Q: The target is a flavin reductase from Bacillota, with this sequence: MYKQILPEQFEKNIFDAIGRQWMLITAKKPDGSFNTMTASWGGMGVLWNKNVFFCFVRPQRYTHEFIEETNEISLSFLKNEYKVAYNICGKKSGRDCDKIAEAKLTPVQDGGFVYFEQADTVIYGKKLYKDTLKENGFIGIDPSQFYKDDFHTVYICEIKSILIEDK

The binder is a nanobody, numbered sequentially along its chain, and it starts as: EVQLVESGGGLVQAGGSLRLSCAASGFTSDMAFYTWYRQAPGKEREWVAAIDVDGAAFYADSVKGRFTISRDNSKNTVYLQMNSLKPEDTAVYYCNVDYFNLGGEFEDYWGQGTQVTVSS

Backbone model:
């Protein structure tokens, strides 16, 4: 069971939630099909006088196709006892609907959003902006350590809702 | 190259104990999630115990209270202490690691497995 909170009420340490708990980035196409991927890079903050999150998705990820066809992205932070599901959802295979059942995840559809019951936290976002990281934008980091012509697409999304598991 | 090497398996009487080790190399393990799986002959591979990046441990119901997973990041090693062993614990035990590589991409690797045999 989930309760909705305001972004200003969010209490998780963002570095723990994204970088250590990890998350599933999920998007649904207009035809009703959806896809998800495991991620540990991201961010949350304030931009354009809105509460936002930042998603980073490489162009070859199947979920990238889904995100490009919708304005709605969800983040699901799985409870630690379900972290095995991140393995199944994090592989680079292209056809992952069968893998949601294999992962024993229970999808919940809520309008244009899909999340998973196994999450303790769900964040809904709507896209405001996208861009691709550019080679000439790197100043203090050598991009060749991270990229081989597959720079991340950055999606900046307004946080529309945060759902927290009601303990 | 990422490598996982399990050790510590063997033959033990029911009620006995074994400690499995999984030595990992070729990646930065302090941001890794480790899972022990087991597979008995003719059965599907099943999840046994997991330990997250913060050291929080999780167990399948069939092993709760008997098995303890732990990690030593300074040695890049994960352990599975198995107590009160039963014949149904007989299986090949596999170590699995999940982590994000330097490019931010999810990867997993599996060890070769170590045999555990519990005699009645």
């Amino acid at each position: 069971m989930y309760k909705q909170i305001l972004p200003e009420q969010f209490e998780k340490n963002i570095f723990d939630a994204i970088g250590r708990q990890w998350m599933l980035i999920t998007a649904k196409k207009p035809d009703g099909s959806f896809n998800t991927m495991t991620a540990s890079w991201g961010g949350m903050g304030v931009l354009w006088n809105k509460n936002v999150f930042f998603c980073f998705v490489r162009p070859q990820r199947y979920t990238h196709e889904f995100i490009e066809e919708t304005n709605e992205i969800s983040l699901s932070f799985l409870k630690n006892e379900y972290k095995v599901a991140y393995n199944i959802c994090g592989k680079k295979s292209g056809r992952d609907c069968d893998k949601i059942a294999e992962a024993k995840l229970t999808p919940v559809q809520d309008g244009g959003f899909v999340y998973f019951e196994q999450a303790d936290t769900v964040i809904y976002g709507k896209k405001l902006y996208k861009d691709t990281l550019k080679e000439n934008g790197f100043i203090g980091i050598d991009p060749s350590q991270f990229y081989k012509d597959d720079f991340h697409t950055v999606y900046i999304c307004e946080i529309k809702s945060i759902l927290i598991e009601d303990k | 190259e990422v490598q996982l090497v399990e050790s510590g398996g063997g033959l033990v009487q029911a009620g006995g104990s074994l400690r499995l080790s999984c030595a990992a190399s070729g990646f930065t393990s302090d941001m890794a999630f480790y899972t022990w799986y087991r597979q008995a002959p003719g059965k599907e591979r099943e999840w046994v115990a997991a330990i997250d990046v913060d050291g929080a441990a999780f167990y399948a119901d069939s092993v709760k209270g008997r098995f303890t997973i732990s990690r030593d990041n300074s040695k890049n090693t994960v352990y599975l202490q198995m107590n009160s062993l039963k014949p149904e614990d007989t299986a090949v035990y596999y170590c699995n690691v999940d982590y994000f590589n330097l490019g931010g991409e999810f990867e997993d690797y599996w060890g070769q497995g170590t045999q555990v045999t519990v005699s009645s």

What site does it cover?

A: Its CDR3 loop lies over target Trp22, Thr38 and Ser40, beside a helix carrying Lys83, Val84 and Asn87. Target Arg20, Arg58 and Arg61 add positive charge. All structures and binding effects here are computed, not measured.

Q: What does Thr35 to Met do? This CDR1 threonine only grazes target Val84.

A: Predicted binding is about the same, so the starting design stays. Methionine reaches target Val84 and Asn87, but that extra contact appears to earn little.

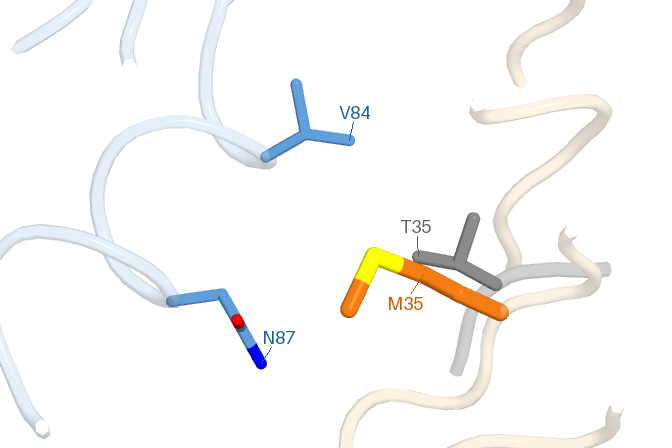
Thr35 to Met near target Val84 and Asn87, with the old side chain gray, the new one orange and target residues blue. Throughout, dashed lines are the polar contacts of just the one model drawn; the text follows the consensus of the predictions, so the two can differ.

Q: What about Met31 to Trp, Phe33 to Met and Phe100 to Tyr? In CDR1, Met31 touches target Arg20, and Phe33 touches target Trp22, Lys83 and Val84. In CDR3, Phe100 covers target Trp22, Thr38, Ala39 and Ser40.

A: This variant is predicted to weaken binding and is dropped. It cannot be placed reliably on the target, so no contacts explain the loss.

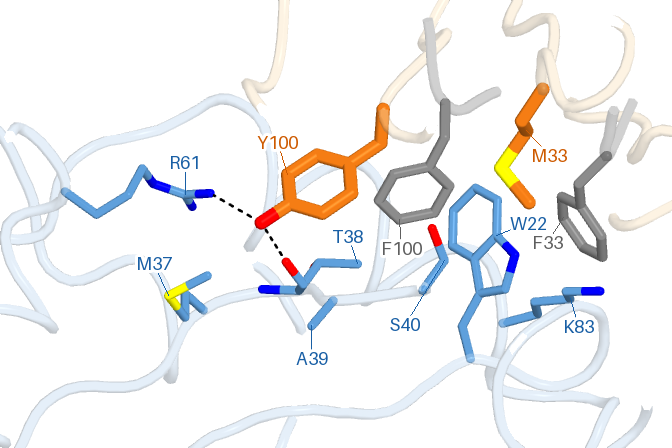
Phe100 to Tyr and Phe33 to Met, with target Trp22, Thr38 and Lys83.

Q: Suppose Phe100 to Tyr comes with Phe33 to Tyr and Phe106 to Ala. Phe106, in CDR3, rests against target Trp22, Thr38, Tyr86, Asn87 and Gly90.

A: That comes out behind the starting design in the prediction, with an uncertain binding position. Altering three rings around target Trp22 may disrupt a hydrophobic cluster.

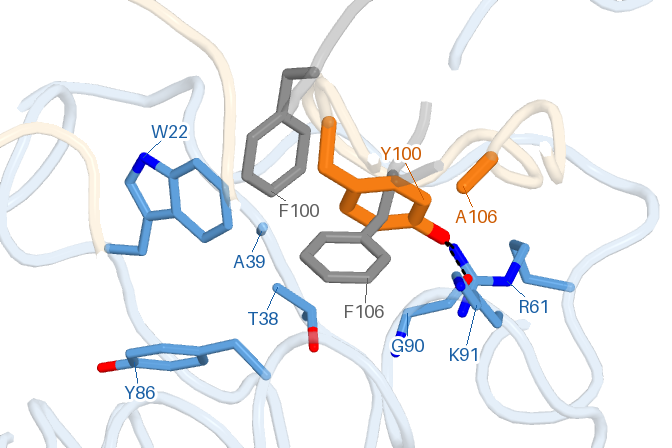
Phe100 to Tyr and Phe106 to Ala, with target Trp22, Thr38 and Tyr86.

Q: And Ala56 to Ser, at a CDR2 position with no consistent target contact?

A: It is a predicted gain, giving a new best design so far. Serine makes no lasting contact either. Elsewhere, binder Asp52 now meets target Lys83, while binder Asp54 loses its salt bridge to target Arg20. The effect may be indirect; the contacts do not settle it.

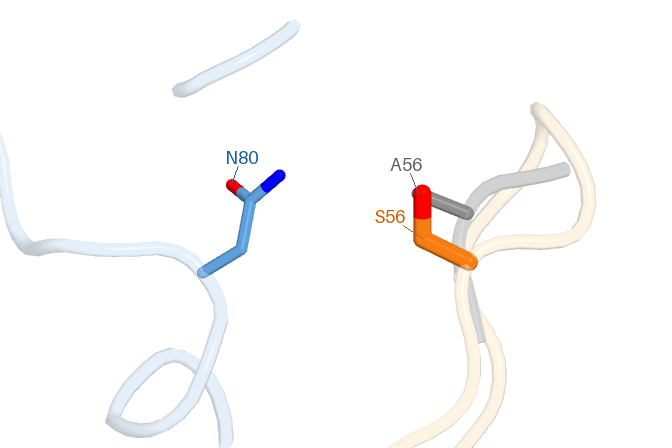
Ala56 to Ser, with target Asn80.

Q: With Ser56 kept, how do Met31 to Tyr and Phe33 to Glu fare? They replace the CDR1 residues lying against target Arg20 and Trp22, respectively.

A: Predicted binding is much weaker, and no dependable structure emerges. A carboxylate may be costly on the largely nonpolar patch that phenylalanine covers, though Tyr31 could contribute.

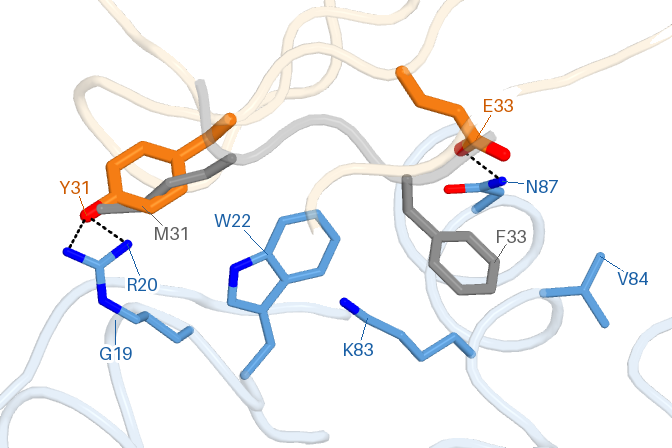
Met31 to Tyr and Phe33 to Glu, with target Arg20, Trp22, Lys83 and Val84.

Q: What of Met31 to Asp, Asp98 to Asn and Phe106 to Leu? Met31 touches target Arg20, while the two CDR3 residues both touch target Trp22 and Asn87.

A: The prediction is essentially level, and none is kept. Asp31 loses steady contact, Asn98 retains a hydrogen bond to target Asn87, and Leu106 still reaches target Trp22, Asn87 and Gly90. This suggests that neither Met31 nor a ring at binder position 106 is essential.

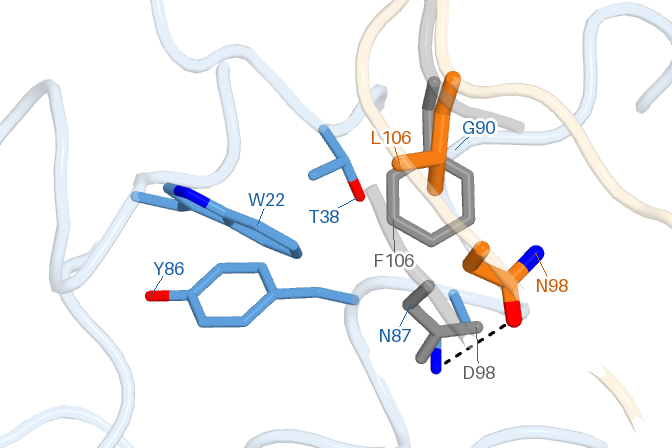
Phe106 to Leu and Asp98 to Asn, with target Trp22, Asn87 and Gly90.

Q: How about Phe58 to Trp with Phe100 to Tyr? Phe58, in CDR2, lies against target Asn80 and Glu81, and Phe100 covers the target patch around Trp22 and Thr38.

A: Predicted binding is stronger, and both carry forward. The nanobody shifts: Trp58 hydrogen-bonds to the backbone of target Asn80 and contacts Glu81, Lys83 and Val84, while Tyr100 keeps only target Trp22. Framework Tyr37 gains hydrogen bonds to target Asn87 and Lys91. Tryptophan's larger ring and NH donor plausibly help, but the two substitutions are not separated.

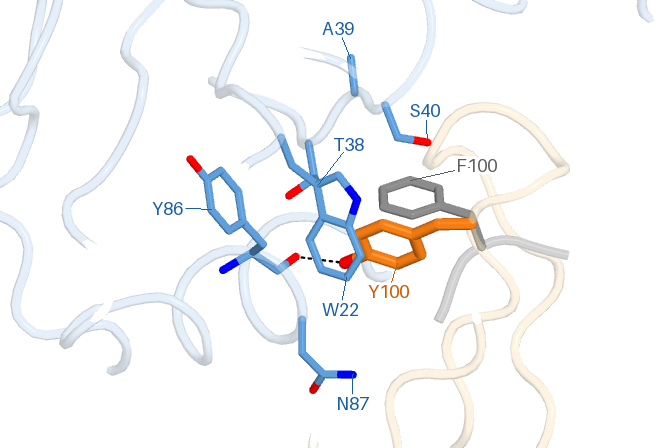
Phe100 to Tyr, with target Trp22, Thr38, Ser40 and Asn87.

Q: What happens with Val53 to Pro? This CDR2 valine just brushes target Arg20.

A: It brings a large predicted loss. Proline has no stable target contact, and although some contacts form elsewhere, binder Tyr37 loses both new hydrogen bonds and Trp58 loses its bond to target Asn80. Proline's constrained backbone may reshape the loop and disturb the wider fit.

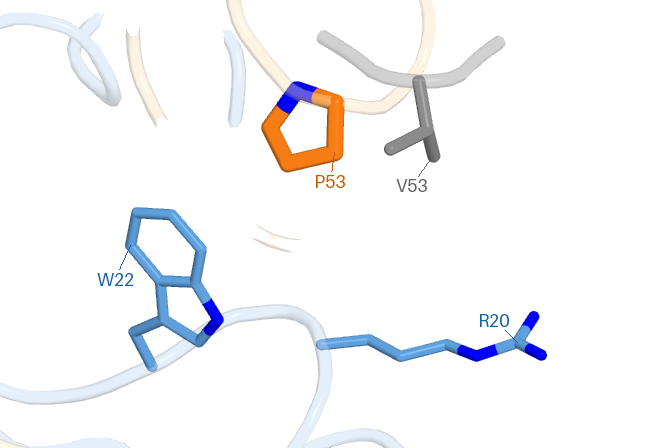
Val53 to Pro, with target Arg20 and Trp22.

Q: And Gly104 to Ile with Phe106 to Leu, in CDR3? The glycine backbone hydrogen-bonds to target Ser40, and Phe106 now only skims target Lys92.

A: The pair is expected to help and joins the best design so far. Ile104 keeps the backbone bond and covers target Trp22, Thr38, Ala39 and Ser40, while Leu106 meets target Arg61 and Lys91. Binder Asp98 gains a salt bridge to that lysine. Isoleucine probably refills the patch that Phe100 once covered, though leucine may share the credit.

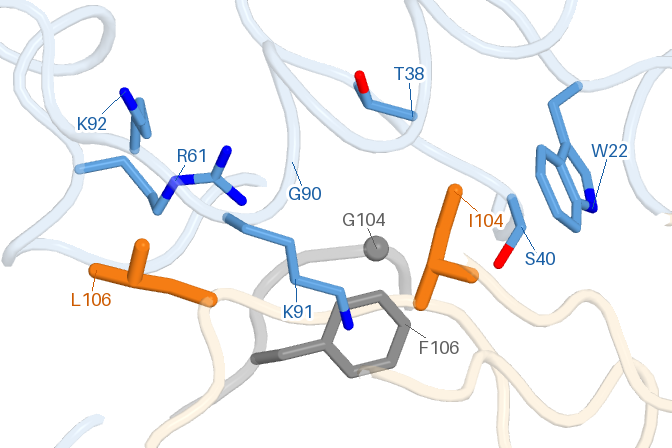
Gly104 to Ile and Phe106 to Leu, with target Trp22, Thr38, Ser40, Arg61 and Lys91.

Q: From there, what do Asp98 to Asn and Ile104 to Asn do? Asp98 bonds to target Asn87 and Lys91, and Ile104 fills the patch beside target Trp22.

A: They are predicted to weaken binding sharply. The binder moves, Asn98 holds target Asn87 but lacks the salt bridge, and Asn104 merely grazes target Trp41. Asn98 is tolerated in an earlier variant, before that bridge forms, so lost charge and lost hydrophobic cover are both plausible causes.

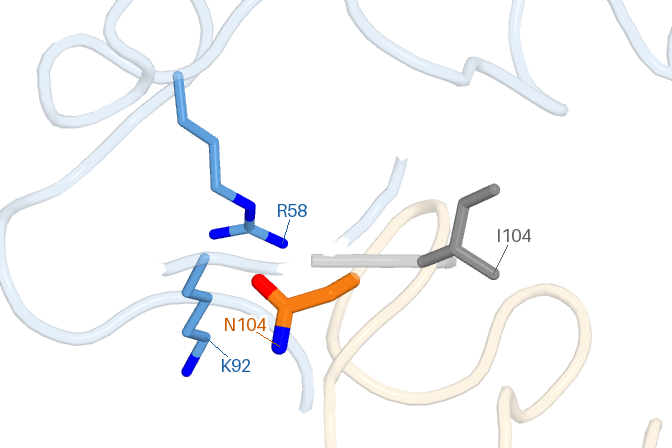
Ile104 to Asn, with target Arg58 and Lys92 and the old binder laid onto the new pose.

Q: Consider Asp52 to Glu, Tyr100 to Asn and Glu107 to Asp. Asp52, in CDR2, forms a salt bridge with target Lys83. Tyr100 hydrogen-bonds to that lysine and lies against target Arg20 and Trp22, and Glu107, in CDR3, hardly reaches target Lys91.

A: This variant falls far behind in the prediction. Glu52 preserves the salt bridge, Asp107 has no regular partner, and Asn100 bonds to target Ser40 and Trp41 instead. Losing the aromatic ring seems the likeliest cause, though it is not isolated.

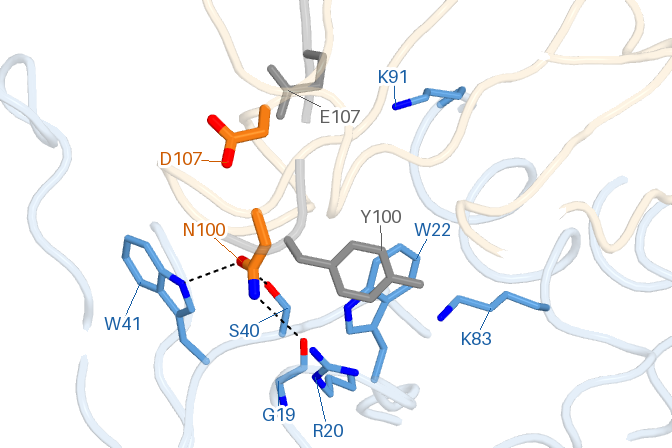
Tyr100 to Asn and Glu107 to Asp, with target Trp22, Ser40, Trp41, Lys83 and Lys91.

Q: What about Asn96 to Arg and Leu102 to Trp, in CDR3? Asn96 hydrogen-bonds to target Asn87 and touches Lys91, while Leu102 brushes target Trp41.

A: Together they are expected to hurt badly. Arg96 bonds to the backbone of target Asn87 and Trp102 reaches target Phe146, but binder Asp98 loses its salt bridge to target Lys91. A bulky positive side chain near that lysine may be the trouble.

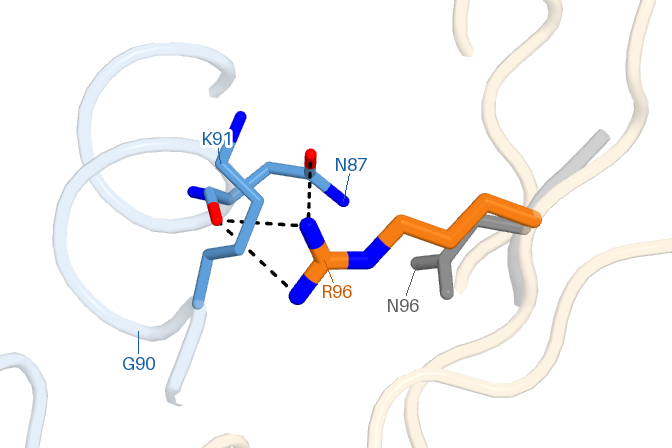
Asn96 to Arg, with target Asn87, Gly90 and Lys91.

Q: How do Phe33 to Asn, Asn96 to Gln and Ile104 to Tyr fare? Phe33 and Ile104 both touch target Trp22, and Asn96 contacts target Asn87 and Lys91.

A: Predicted binding is far weaker, with no trustworthy placement. Asparagine may be too polar or tyrosine too large, but there are no contacts to confirm either idea.

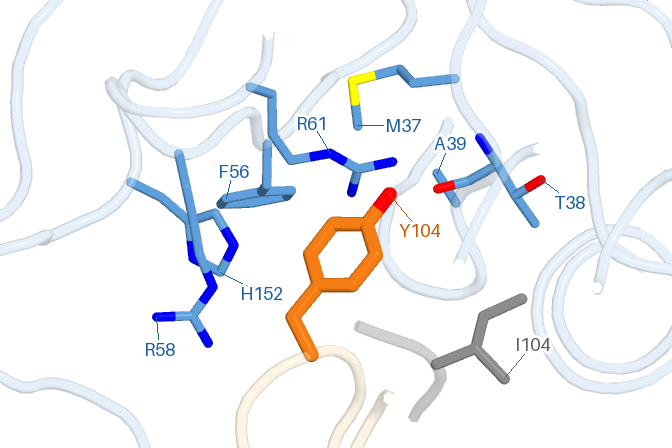
Ile104 to Tyr, laid onto the earlier design's pose, with target Thr38, Arg58 and Arg61.

Q: And Asp98 to Ser with Tyr100 to Phe? Asp98 bonds to target Asn87 and Lys91, and Tyr100 to target Lys83.

A: The predicted loss is large, and the arrangement of the complex is unresolved. The missing carboxylate and tyrosine hydroxyl may both matter by now, although earlier designs accommodate Phe100.

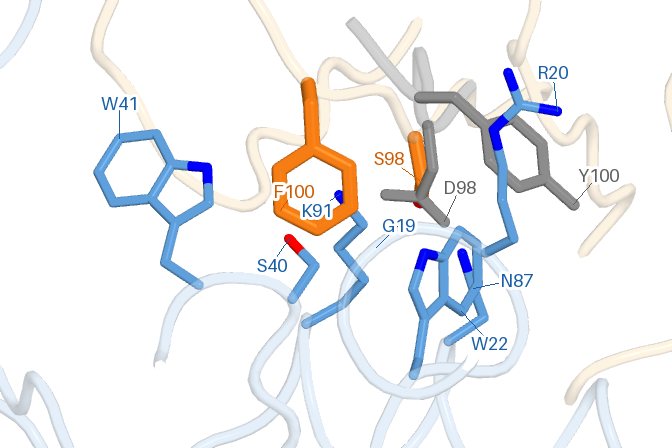
Tyr100 to Phe and Asp98 to Ser, laid onto the earlier design's pose, with target Trp22, Asn87 and Lys91.

Q: What do Thr35 to Arg and Asn96 to Ser do? Both existing residues hydrogen-bond to target Asn87.

A: They leave predicted binding much weaker, without a credible model of the interface. Arginine may crowd a helix already bearing positive charge, and serine may be too short to keep the bond.

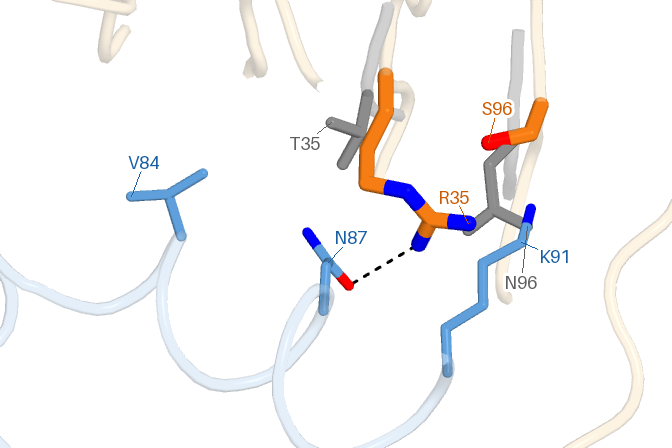
Thr35 to Arg and Asn96 to Ser, with target Val84, Asn87 and Lys91.

Q: What of Phe33 to Leu, Thr35 to Val and Gly103 to Glu? Phe33 touches target Trp22 and Lys83, Thr35 bonds to target Asn87, and Gly103, in CDR3, skims target Ser40 and Trp41.

A: This variant comes out ahead in the prediction and becomes the best design so far. Leu33 keeps both contacts, and Val35 rests on target Asn87 without the hydrogen bond. Glu103 lies against target Trp41, forms a salt bridge with Arg58 and hydrogen-bonds to His152. That charge pairing is a plausible source of the gain, though the three substitutions arrive together.

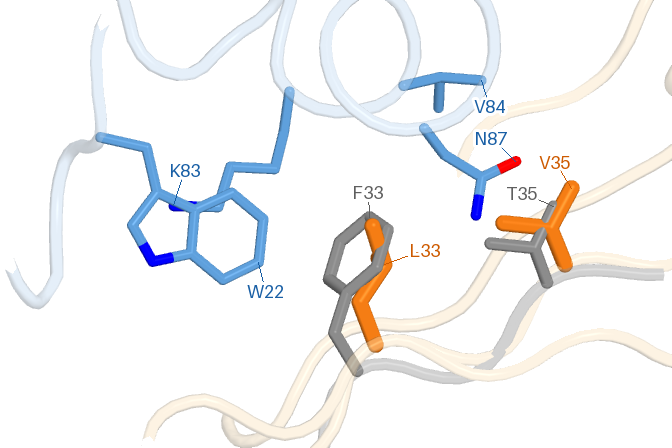
Phe33 to Leu and Thr35 to Val, with target Trp22, Lys83, Val84 and Asn87.

Q: Which design is best overall?

A: That one, with a confidently modelled interface and predicted binding far stronger than at the start. It carries Leu33, Val35, Ser56, Trp58, Tyr100, Glu103, Ile104 and Leu106: EVQLVESGGGLVQAGGSLRLSCAASGFTSDMALYVWYRQAPGKEREWVAAIDVDGSAWYADSVKGRFTISRDNSKNTVYLQMNSLKPEDTAVYYCNVDYYNLEIELEDYWGQGTQVTVSS

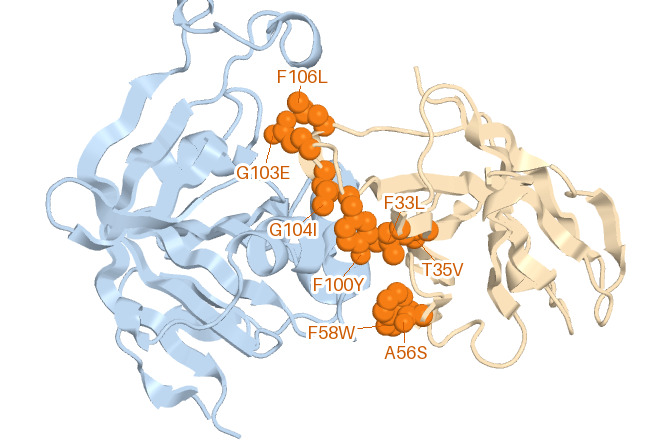
The final complex, target pale blue and binder pale orange, with side chains that differ from the start as orange spheres.

Q: So what does this target want from a binder?

A: The predictions favor hydrophobic cover around target Trp22, supplied by binder Leu33, Ile104 and the ring of Tyr100, which also hydrogen-bonds to target Lys83. They favor a large aromatic at binder position 58, against target Glu81, Lys83 and Val84, with framework Trp47 covering target Val84 and Ile88.

Target Asn87 and Lys91 suit polar partners: binder Tyr37, Asn96 and a negative Asp98, with a compact Val35 alongside. Binder Glu103 and Glu105 match the positive charges of target Arg58 and Arg61.

The predictions disfavor proline at binder position 53. They also disfavor variants with polar replacements at 33 or 104, no ring at 100, or arginine at 35 or 96, though those lessons come from combined substitutions and are less certain individually.